# Tracing mutations in a minibinder against Mu-like prophage protein gp16

The starting design was a 66-residue helical minibinder, modelled against Mu-like prophage protein gp16 from Rhodobacterales.

Target: MSLTKPQYAVMAIARKKLGMSDDEYRSALTLIADVTSTTELDQEGFEAMMGYFEWRGFVPEKAKGPNYGKRPGMASFAQLELIRTLWSEYTDRKGDEASLTKWLERTFKITSPRFLTMTDARKAITALKAMKSRAA

Starting binder: MSKKEEFIKEAYDFLKSIPYSGLRLYFMRLLERVAKNDDDDSDDYKKLKKDFNEFRKEYLEKLKKQ

Backbone model:
Amino acid sequence: MSLTKPQYAVMAIARKKLGMSDDEYRSALTLIADVTSTTELDQEGFEAMMGYFEWRGFVPEKAKGPNYGKRPGMASFAQLELIRTLWSEYTDRKGDEASLTKWLERTFKITSPRFLTMTDARKAITALKAMKSRAA
Amino acid sequence: MSKKEEFIKEAYDFLKSIPYSGLRLYFMRLLERVAKNDDDDSDDYKKLKKDFNEFRKEYLEKLKKQ
């Protein structure tokens, strides 16, 4: 079975972060997974390649919440992840997606982080940094 | 048994004794690849030996802290 789109994306990110040339990458595929291209990988081969990347120093970041995809004018996934990180820090890791949603509802009158605009995301980041600084 | 064959057997036995992970699978596959190569002094074998010894040392040190 072929890899999913997120799995292909992680492979590409790892190659970039580790600075792997095409030759180095293809050699790794052959050596570790006995394939000649990424599209030939199965799930077990993907896991082995991820082990290799980890050995090389690549640690993929775990998402803190949902990725709603590309939506013009709305908060990017990167903005949402930063907001989630700041919320976790502000709440001493006790806050979660539900508590963040309630804060966003009160502050920006939206029912879900899905509806946070790009402009309001910048405001949320600024506010959370100030709140975190005062709680320190 | 050659020194390479002894190393590969010992490394494989160690890997089978630890929990499943991507790192375990990576080293398992690398050992299999090197085992098929007849060159006892290949650069791939030398690198694998160095990396595996480092991995084993780090893993055992992590266990001591538990």

The binder's second helix laid Leu23, Leu25, Tyr26, Phe27 and Leu30 across a helical patch of the target, while Arg29 and Arg33 paired with acidic residues. Binder Tyr20 reached in from a loop, and helix 3 met target Trp55 through Asp51, Glu54 and Phe55.

All structures and outcomes here were computed, with a predicted interface score deciding each comparison in place of an experiment. Each mutant was built on the incumbent, the best design so far, and compared with it.

## p.Tyr26Glu, p.Arg29Gln and p.Arg33Lys

Tyr26 lay against target Ile32, Gly51, Tyr52 and Trp55, while Arg29 and Arg33 formed salt bridges with target Glu44 and Asp34, respectively. The mutant was far inferior by the score and could not be placed reliably. Putting a charge in a largely nonpolar site was one plausible cause.

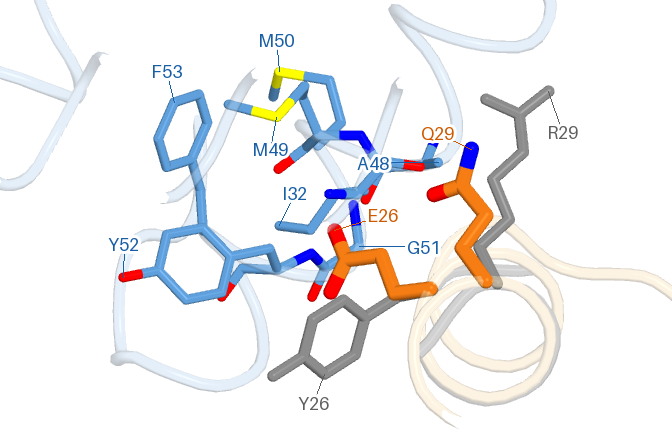
p.Arg29Gln and p.Tyr26Glu overlaid on the earlier pose near target Ile32 and Tyr52, with old side chains gray, new ones orange and target residues blue. Only one of the repeated predictions is pictured each time, with dashes for its possible hydrogen bonds; a bond that most other predictions lack is treated as absent in the text.

## p.Phe27Trp and p.Asp51Asn

Both original residues touched target Trp55, Asp51 with a hydrogen bond. The calculation disfavored the pair. Trp27 kept its contact and binder Glu58 gained one, but Asn51 only grazed the ring, so the lost hydrogen bond may have mattered.

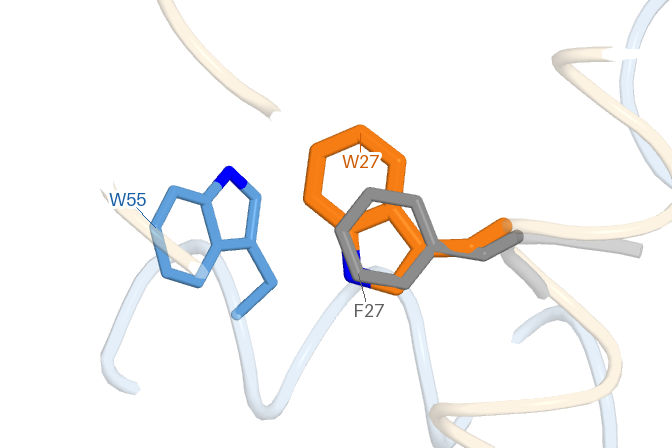
p.Phe27Trp beside target Trp55.

## p.Tyr26Phe and p.Asp51Ser

These mutations removed the hydroxyl from the ring facing target Ile32 and Tyr52, and shortened the hydrogen-bond partner of target Trp55. The mutant was predicted to bind worse. Phe26 preserved the packing, whereas Ser51 made no hydrogen bond, again casting suspicion on position 51.

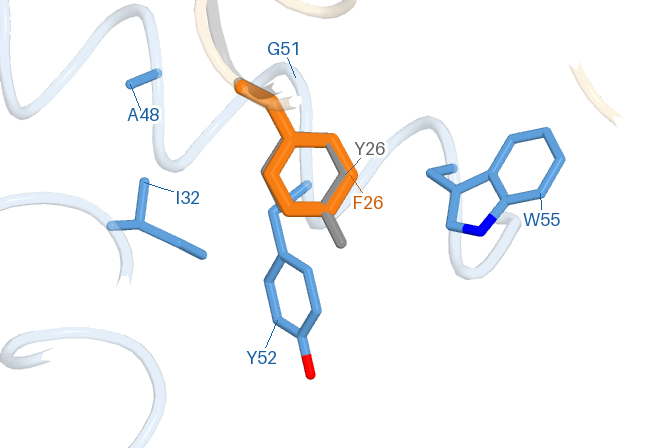
p.Tyr26Phe among target Ile32, Gly51, Tyr52 and Trp55.

## p.Gly22His, p.Leu25Phe and p.Tyr26Phe

Gly22 in helix 2 scarcely reached the target, Leu25 rested on target Glu44, Glu47 and Ala48, and Tyr26 occupied its nonpolar site. The score was essentially unchanged, so the incumbent stayed. Both phenylalanines kept the old contacts, and His22 met target Glu47 and Met50 and hydrogen-bonded to target Glu54. Those extra contacts brought no net benefit.

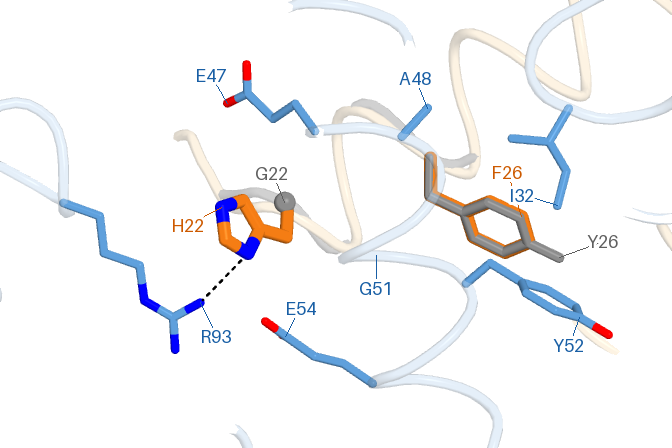
p.Tyr26Phe and p.Gly22His near target Ile32, Glu47 and Glu54, with the old binder overlaid on the new pose.

## p.Leu23Glu and p.Arg33Pro

Leu23 covered target Gly51, Glu54 and Trp55, and Arg33 reached target Leu31 and Asp34. Replacing them was expected to hurt badly, and no dependable pose emerged. Glutamate may have been repelled by target Glu54, while proline may have disrupted helix 2.

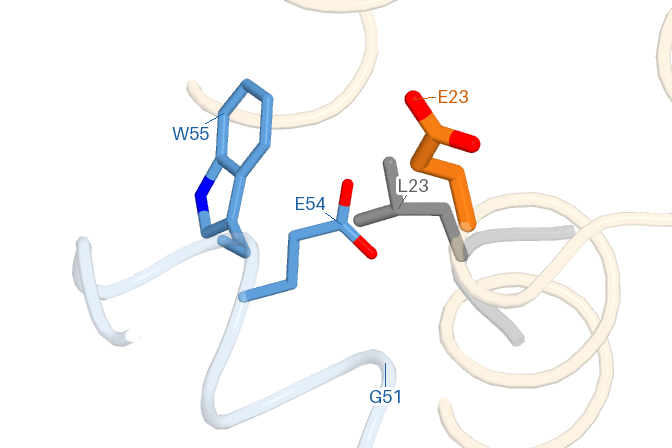
p.Leu23Glu overlaid on the earlier pose near target Gly51, Glu54 and Trp55.

## p.Leu23Met, p.Tyr26Pro and p.Arg33Lys

Leu23 and Tyr26 both leaned on target Gly51 and Trp55, while Arg33 paired with target Asp34. The calculation strongly disfavored this mutant and left its placement uncertain. Proline was the likeliest culprit, since it removes the aromatic ring and cannot donate a helical backbone hydrogen bond.

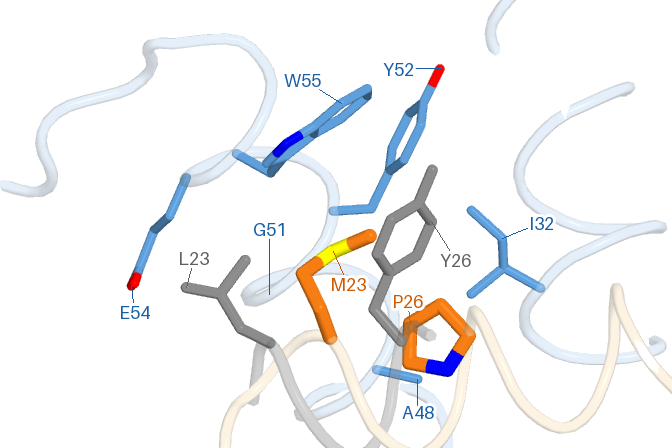
p.Tyr26Pro and p.Leu23Met near target Ile32, Gly51 and Trp55.

## p.Tyr20Arg and p.Tyr26Phe

Tyr20 hydrogen-bonded to target Glu47, and Tyr26 sat against target Ile32 and Tyr52. This mutant was superior by the score and became the incumbent. Arg20 made a salt bridge with target Glu47, while Phe26 retained the ring's contacts. The charge pair was a reasonable explanation, although neither mutation was tested alone.

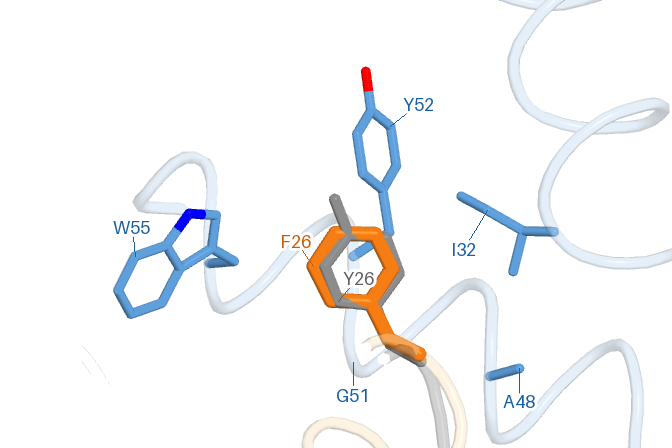
p.Tyr26Phe facing target Ile32, Tyr52 and Trp55.

## p.Gly22Thr, p.Leu23His and p.Phe27Ser

Gly22 skimmed target Glu47, Ala48 and Gly51, while Leu23 and Phe27 pressed on target Trp55. Predicted binding was far worse, with no trustworthy pose. The more polar replacements probably stripped away hydrophobic cover around that tryptophan.

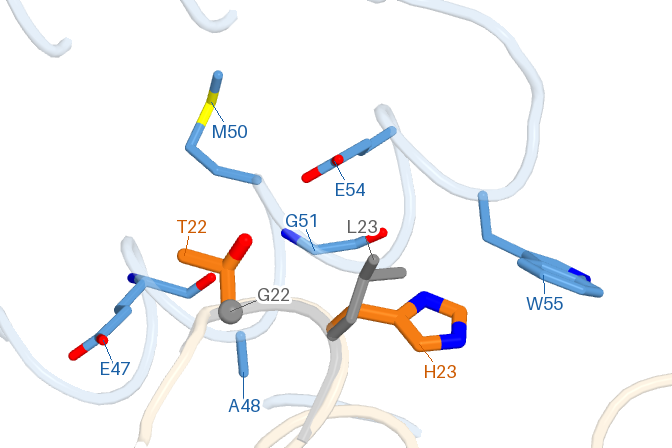
p.Leu23His and p.Gly22Thr overlaid on the earlier pose near target Glu47, Gly51 and Trp55.

## p.Asp44Leu

Asp44, in helix 3, had no consistent target contact. The calculation favored this single mutation, and it was carried forward. Leu44 reached target Leu31, and binder Asp51 regained its hydrogen bond to target Trp55, which had lapsed in the preceding incumbent. Leucine plausibly extended the hydrophobic edge of the interface.

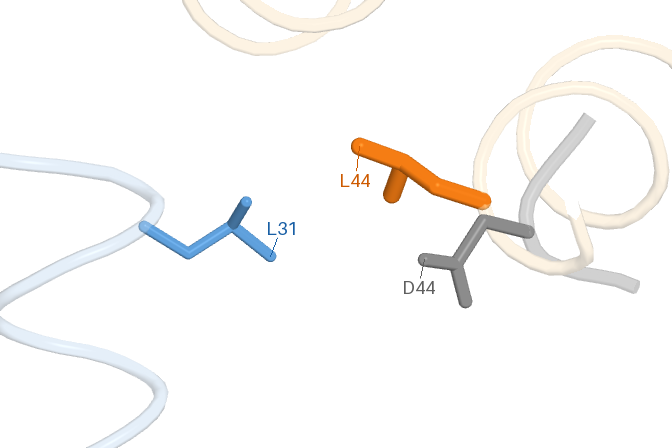
p.Asp44Leu beside target Leu31.

## p.Phe26Leu, p.Phe27Asn and p.Asp51Lys

All three original residues touched target Trp55. By the score, the mutant was far inferior. Leu26 held target Ile32 and Tyr52 but lost Gly51 and Trp55, Asn27 made no lasting contact, and Lys51 touched the tryptophan without hydrogen-bonding. Binder Glu54 and Phe55 also let go, suggesting that the enclosure around that ring had opened.

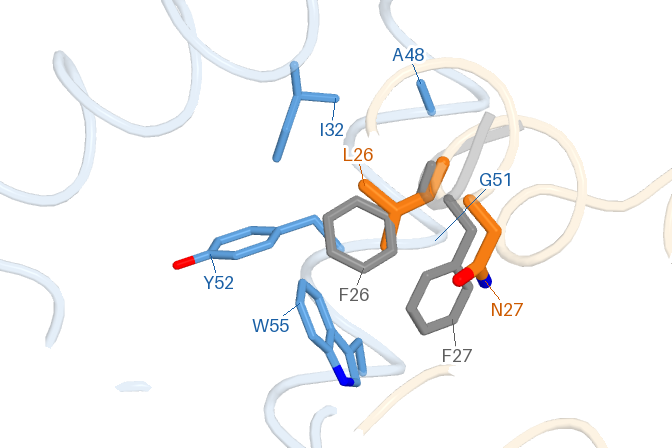
p.Phe26Leu and p.Phe27Asn near target Ile32, Tyr52 and Trp55.

## p.Leu25His and p.Arg29Gln

Leu25 and Arg29 both contacted target Glu44, and the arginine also hydrogen-bonded to the backbone of target Ile32. The pair was expected to hurt considerably. His25 gained a hydrogen bond to target Glu47, but Gln29 made only glancing contacts, and binder Asp51 lost its hydrogen bond. Shorter, neutral glutamine apparently could not fill arginine's two roles.

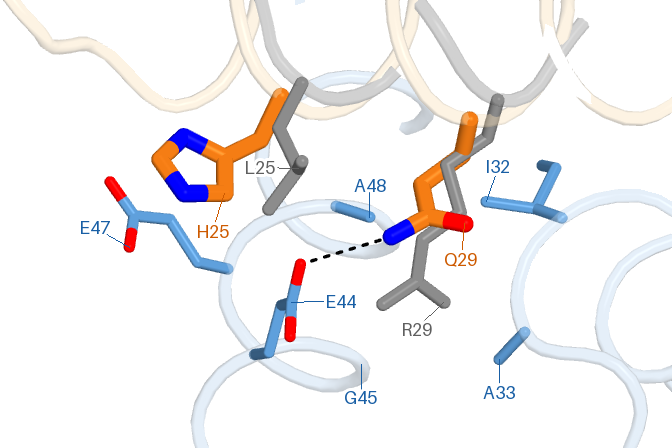
p.Leu25His and p.Arg29Gln near target Ile32, Glu44 and Glu47.

## p.Asp51Glu

This mutation lengthened the hydrogen-bond partner of target Trp55 by one methylene. The mutant was predicted to bind worse. Glu51 kept both bond and packing, and binder Glu58 joined in against the ring, so the contacts did not explain the decline.

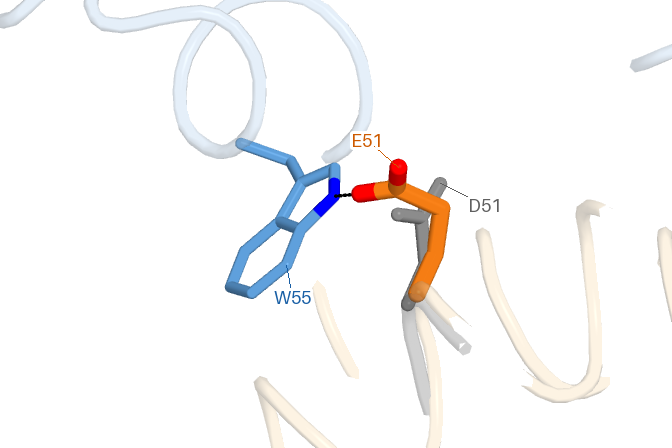
p.Asp51Glu beside target Trp55.

## p.Leu25Phe, p.Phe26Tyr and p.Asp51Val

Leu25 lay on target Glu44, Glu47 and Ala48, while Phe26 and Asp51 shared target Trp55. The combination was heavily disfavored by the calculation and lacked a reliable pose. Phe25 and Tyr26 had each appeared in docked designs, making valine, whose side chain cannot hydrogen-bond, the leading suspect.

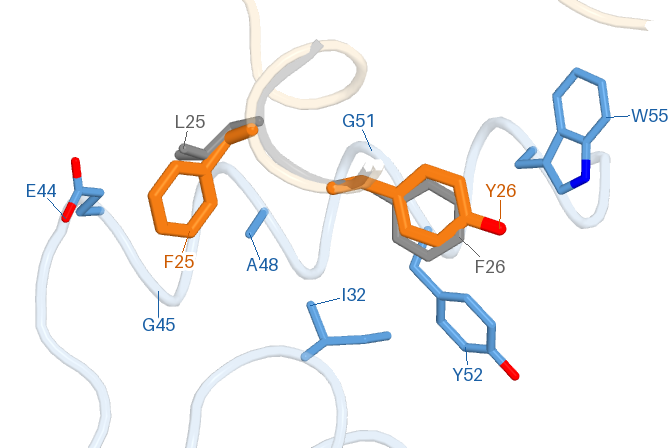
p.Phe26Tyr and p.Leu25Phe overlaid on the earlier pose near target Ile32, Glu44 and Trp55.

## p.Leu25Phe, p.Asp51Pro and p.Glu54Phe

Leu25 faced target Ala48 and its acidic neighbors, and binder Asp51 and Glu54 flanked target Trp55. This mutant proved far inferior by the score, with its position unresolved. Proline may have distorted helix 3 as well as removing the hydrogen bond to the target.

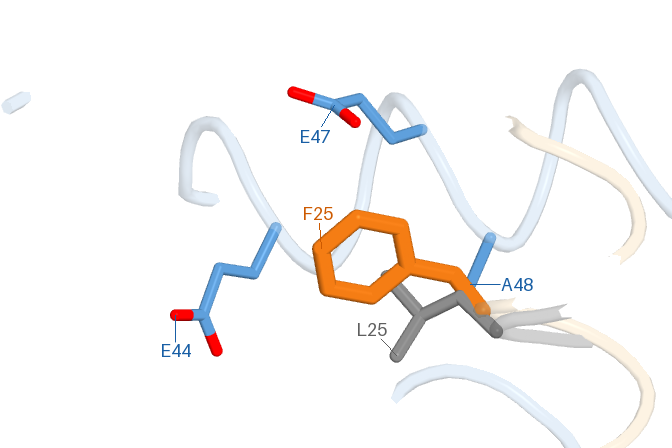
p.Leu25Phe near target Glu44, Glu47 and Ala48.

## p.Tyr12Met, p.Leu30Met and p.Glu58Gln

Tyr12 in helix 1 had no persistent target contact, Leu30 touched target Leu31, and Glu58 in helix 3 brushed target Trp55. The mutant was predicted to bind better, and all three mutations were kept. Each replacement showed the same contact pattern as its predecessor, leaving the gain unexplained.

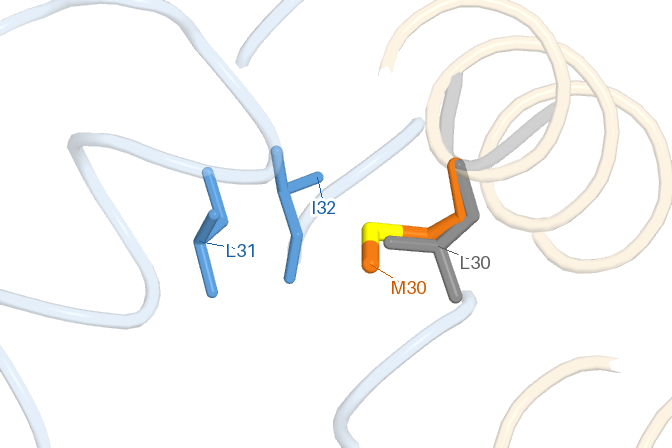
p.Leu30Met beside target Leu31 and Ile32.

## p.Arg33Leu and p.Glu54Gln

In this incumbent, Arg33 hydrogen-bonded to the backbone of target Thr30 and Leu31, while binder Glu54 rested on target Trp55. The calculation strongly disfavored the changes. Both replacements still packed against the target, so the likely cost was the backbone bonds, which leucine's side chain cannot make.

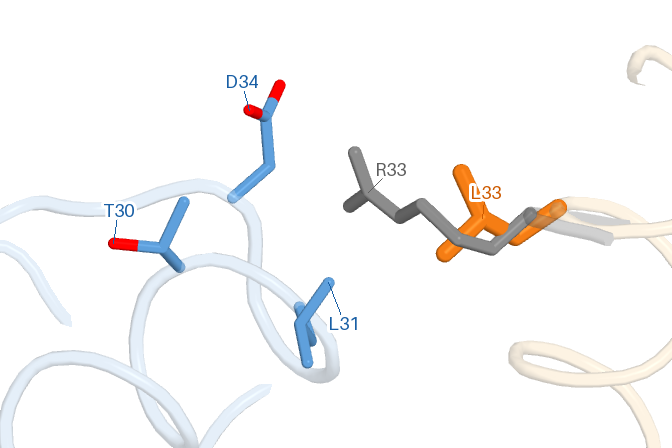
p.Arg33Leu near target Thr30, Leu31 and Asp34.

## p.Leu25Ile and p.Phe55His

Leu25 contacted target Glu44, Glu47 and Ala48, and Phe55 met target Trp55. Predicted binding fell sharply. Ile25 lost target Glu44, and binder His55 and Glu54 came away from the tryptophan, although binder Lys47 reached it. Arg33 also lost its bond to target Thr30. Altered branching and a smaller, polar ring may both have loosened the fit.

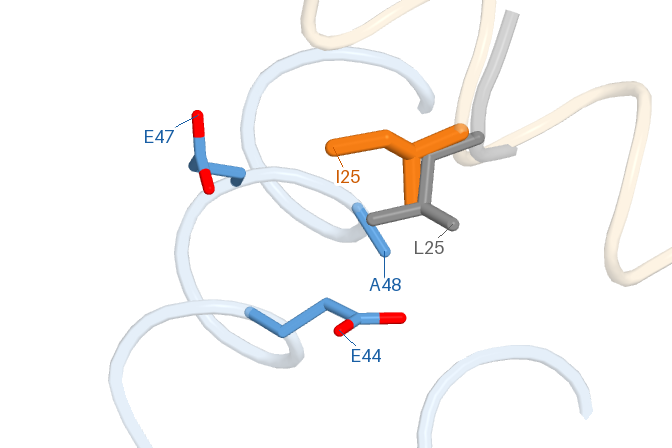
p.Leu25Ile near target Glu44, Glu47 and Ala48.

## p.Phe26Met, p.Arg29Pro and p.Phe55Tyr

Both phenylalanines touched target Trp55, and Arg29 linked target Ile32 and Glu44. These mutations were expected to hurt severely, and no credible pose was found. Proline probably disturbed helix 2 while erasing arginine's polar contacts, though the other changes could have contributed.

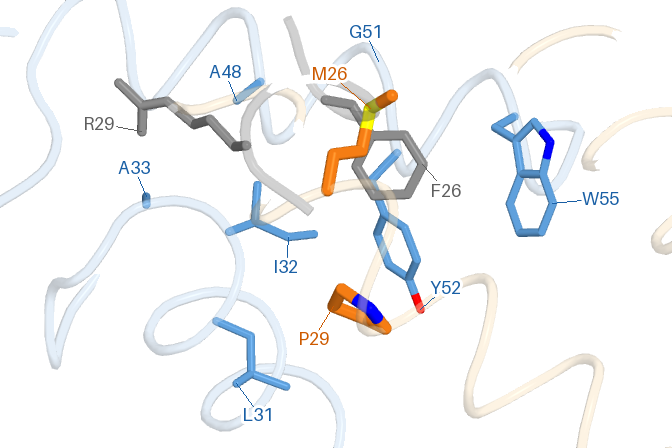
p.Phe26Met and p.Arg29Pro near target Ile32, Tyr52 and Trp55.

## p.Phe27His and p.Arg29Ile

Phe27 bordered target Trp55, while Arg29 bonded to target Glu44 and the Ile32 backbone. The mutant was far inferior by the score. Both replacements made only faint contact, and binder Leu23, Arg33 and Glu54 also lost interactions. New packing by binder Arg20 and Lys47 apparently could not compensate.

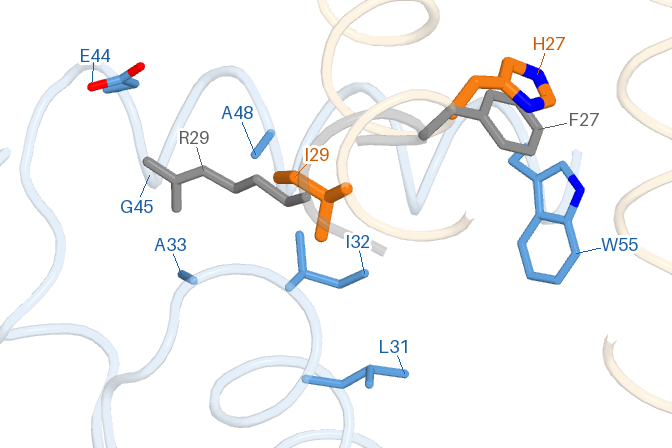
p.Arg29Ile and p.Phe27His near target Ile32, Glu44 and Trp55.

## The final design and what the target wants

The best design carried p.Tyr12Met, p.Tyr20Arg, p.Tyr26Phe, p.Leu30Met, p.Asp44Leu and p.Glu58Gln. It was predicted to bind far better than the start, with a confidently modelled interface.

Final binder: MSKKEEFIKEAMDFLKSIPRSGLRLFFMRMLERVAKNDDDDSDLYKKLKKDFNEFRKQYLEKLKKQ

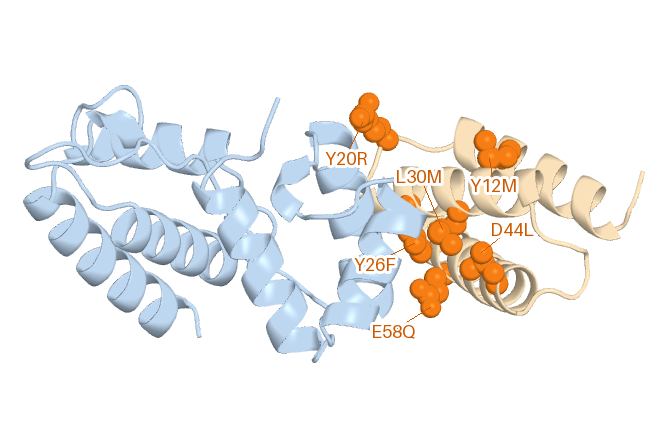
The final complex, with the target pale blue, the binder pale orange and side chains that differ from the start as orange spheres.

The predictions favored a hydrophobic center. An aromatic ring at binder position 26 spanned target Ile32, Gly51, Tyr52 and Trp55, with binder Leu25 packed nearby. Binder Leu23, Phe27, Glu54 and Phe55 surrounded the tryptophan, and Asp51 hydrogen-bonded to it, a job for which even glutamate was inferior by the score.

At the rim, they favored binder arginines: Arg20 for target Glu47, Arg29 for target Glu44 and the Ile32 backbone, and Arg33 for the backbone of target Thr30 and Leu31. Nonpolar residues suited binder positions 30 and 44 near target Leu31. Leu44 was the only gain isolated by a single mutation, although its contact was not among those of the final model.

The calculations argued against prolines in the interface helices, polar replacements in the hydrophobic center, and removing Arg29 or Arg33. Most of that evidence came from combined mutations, so it supports the overall pattern more firmly than any single substitution.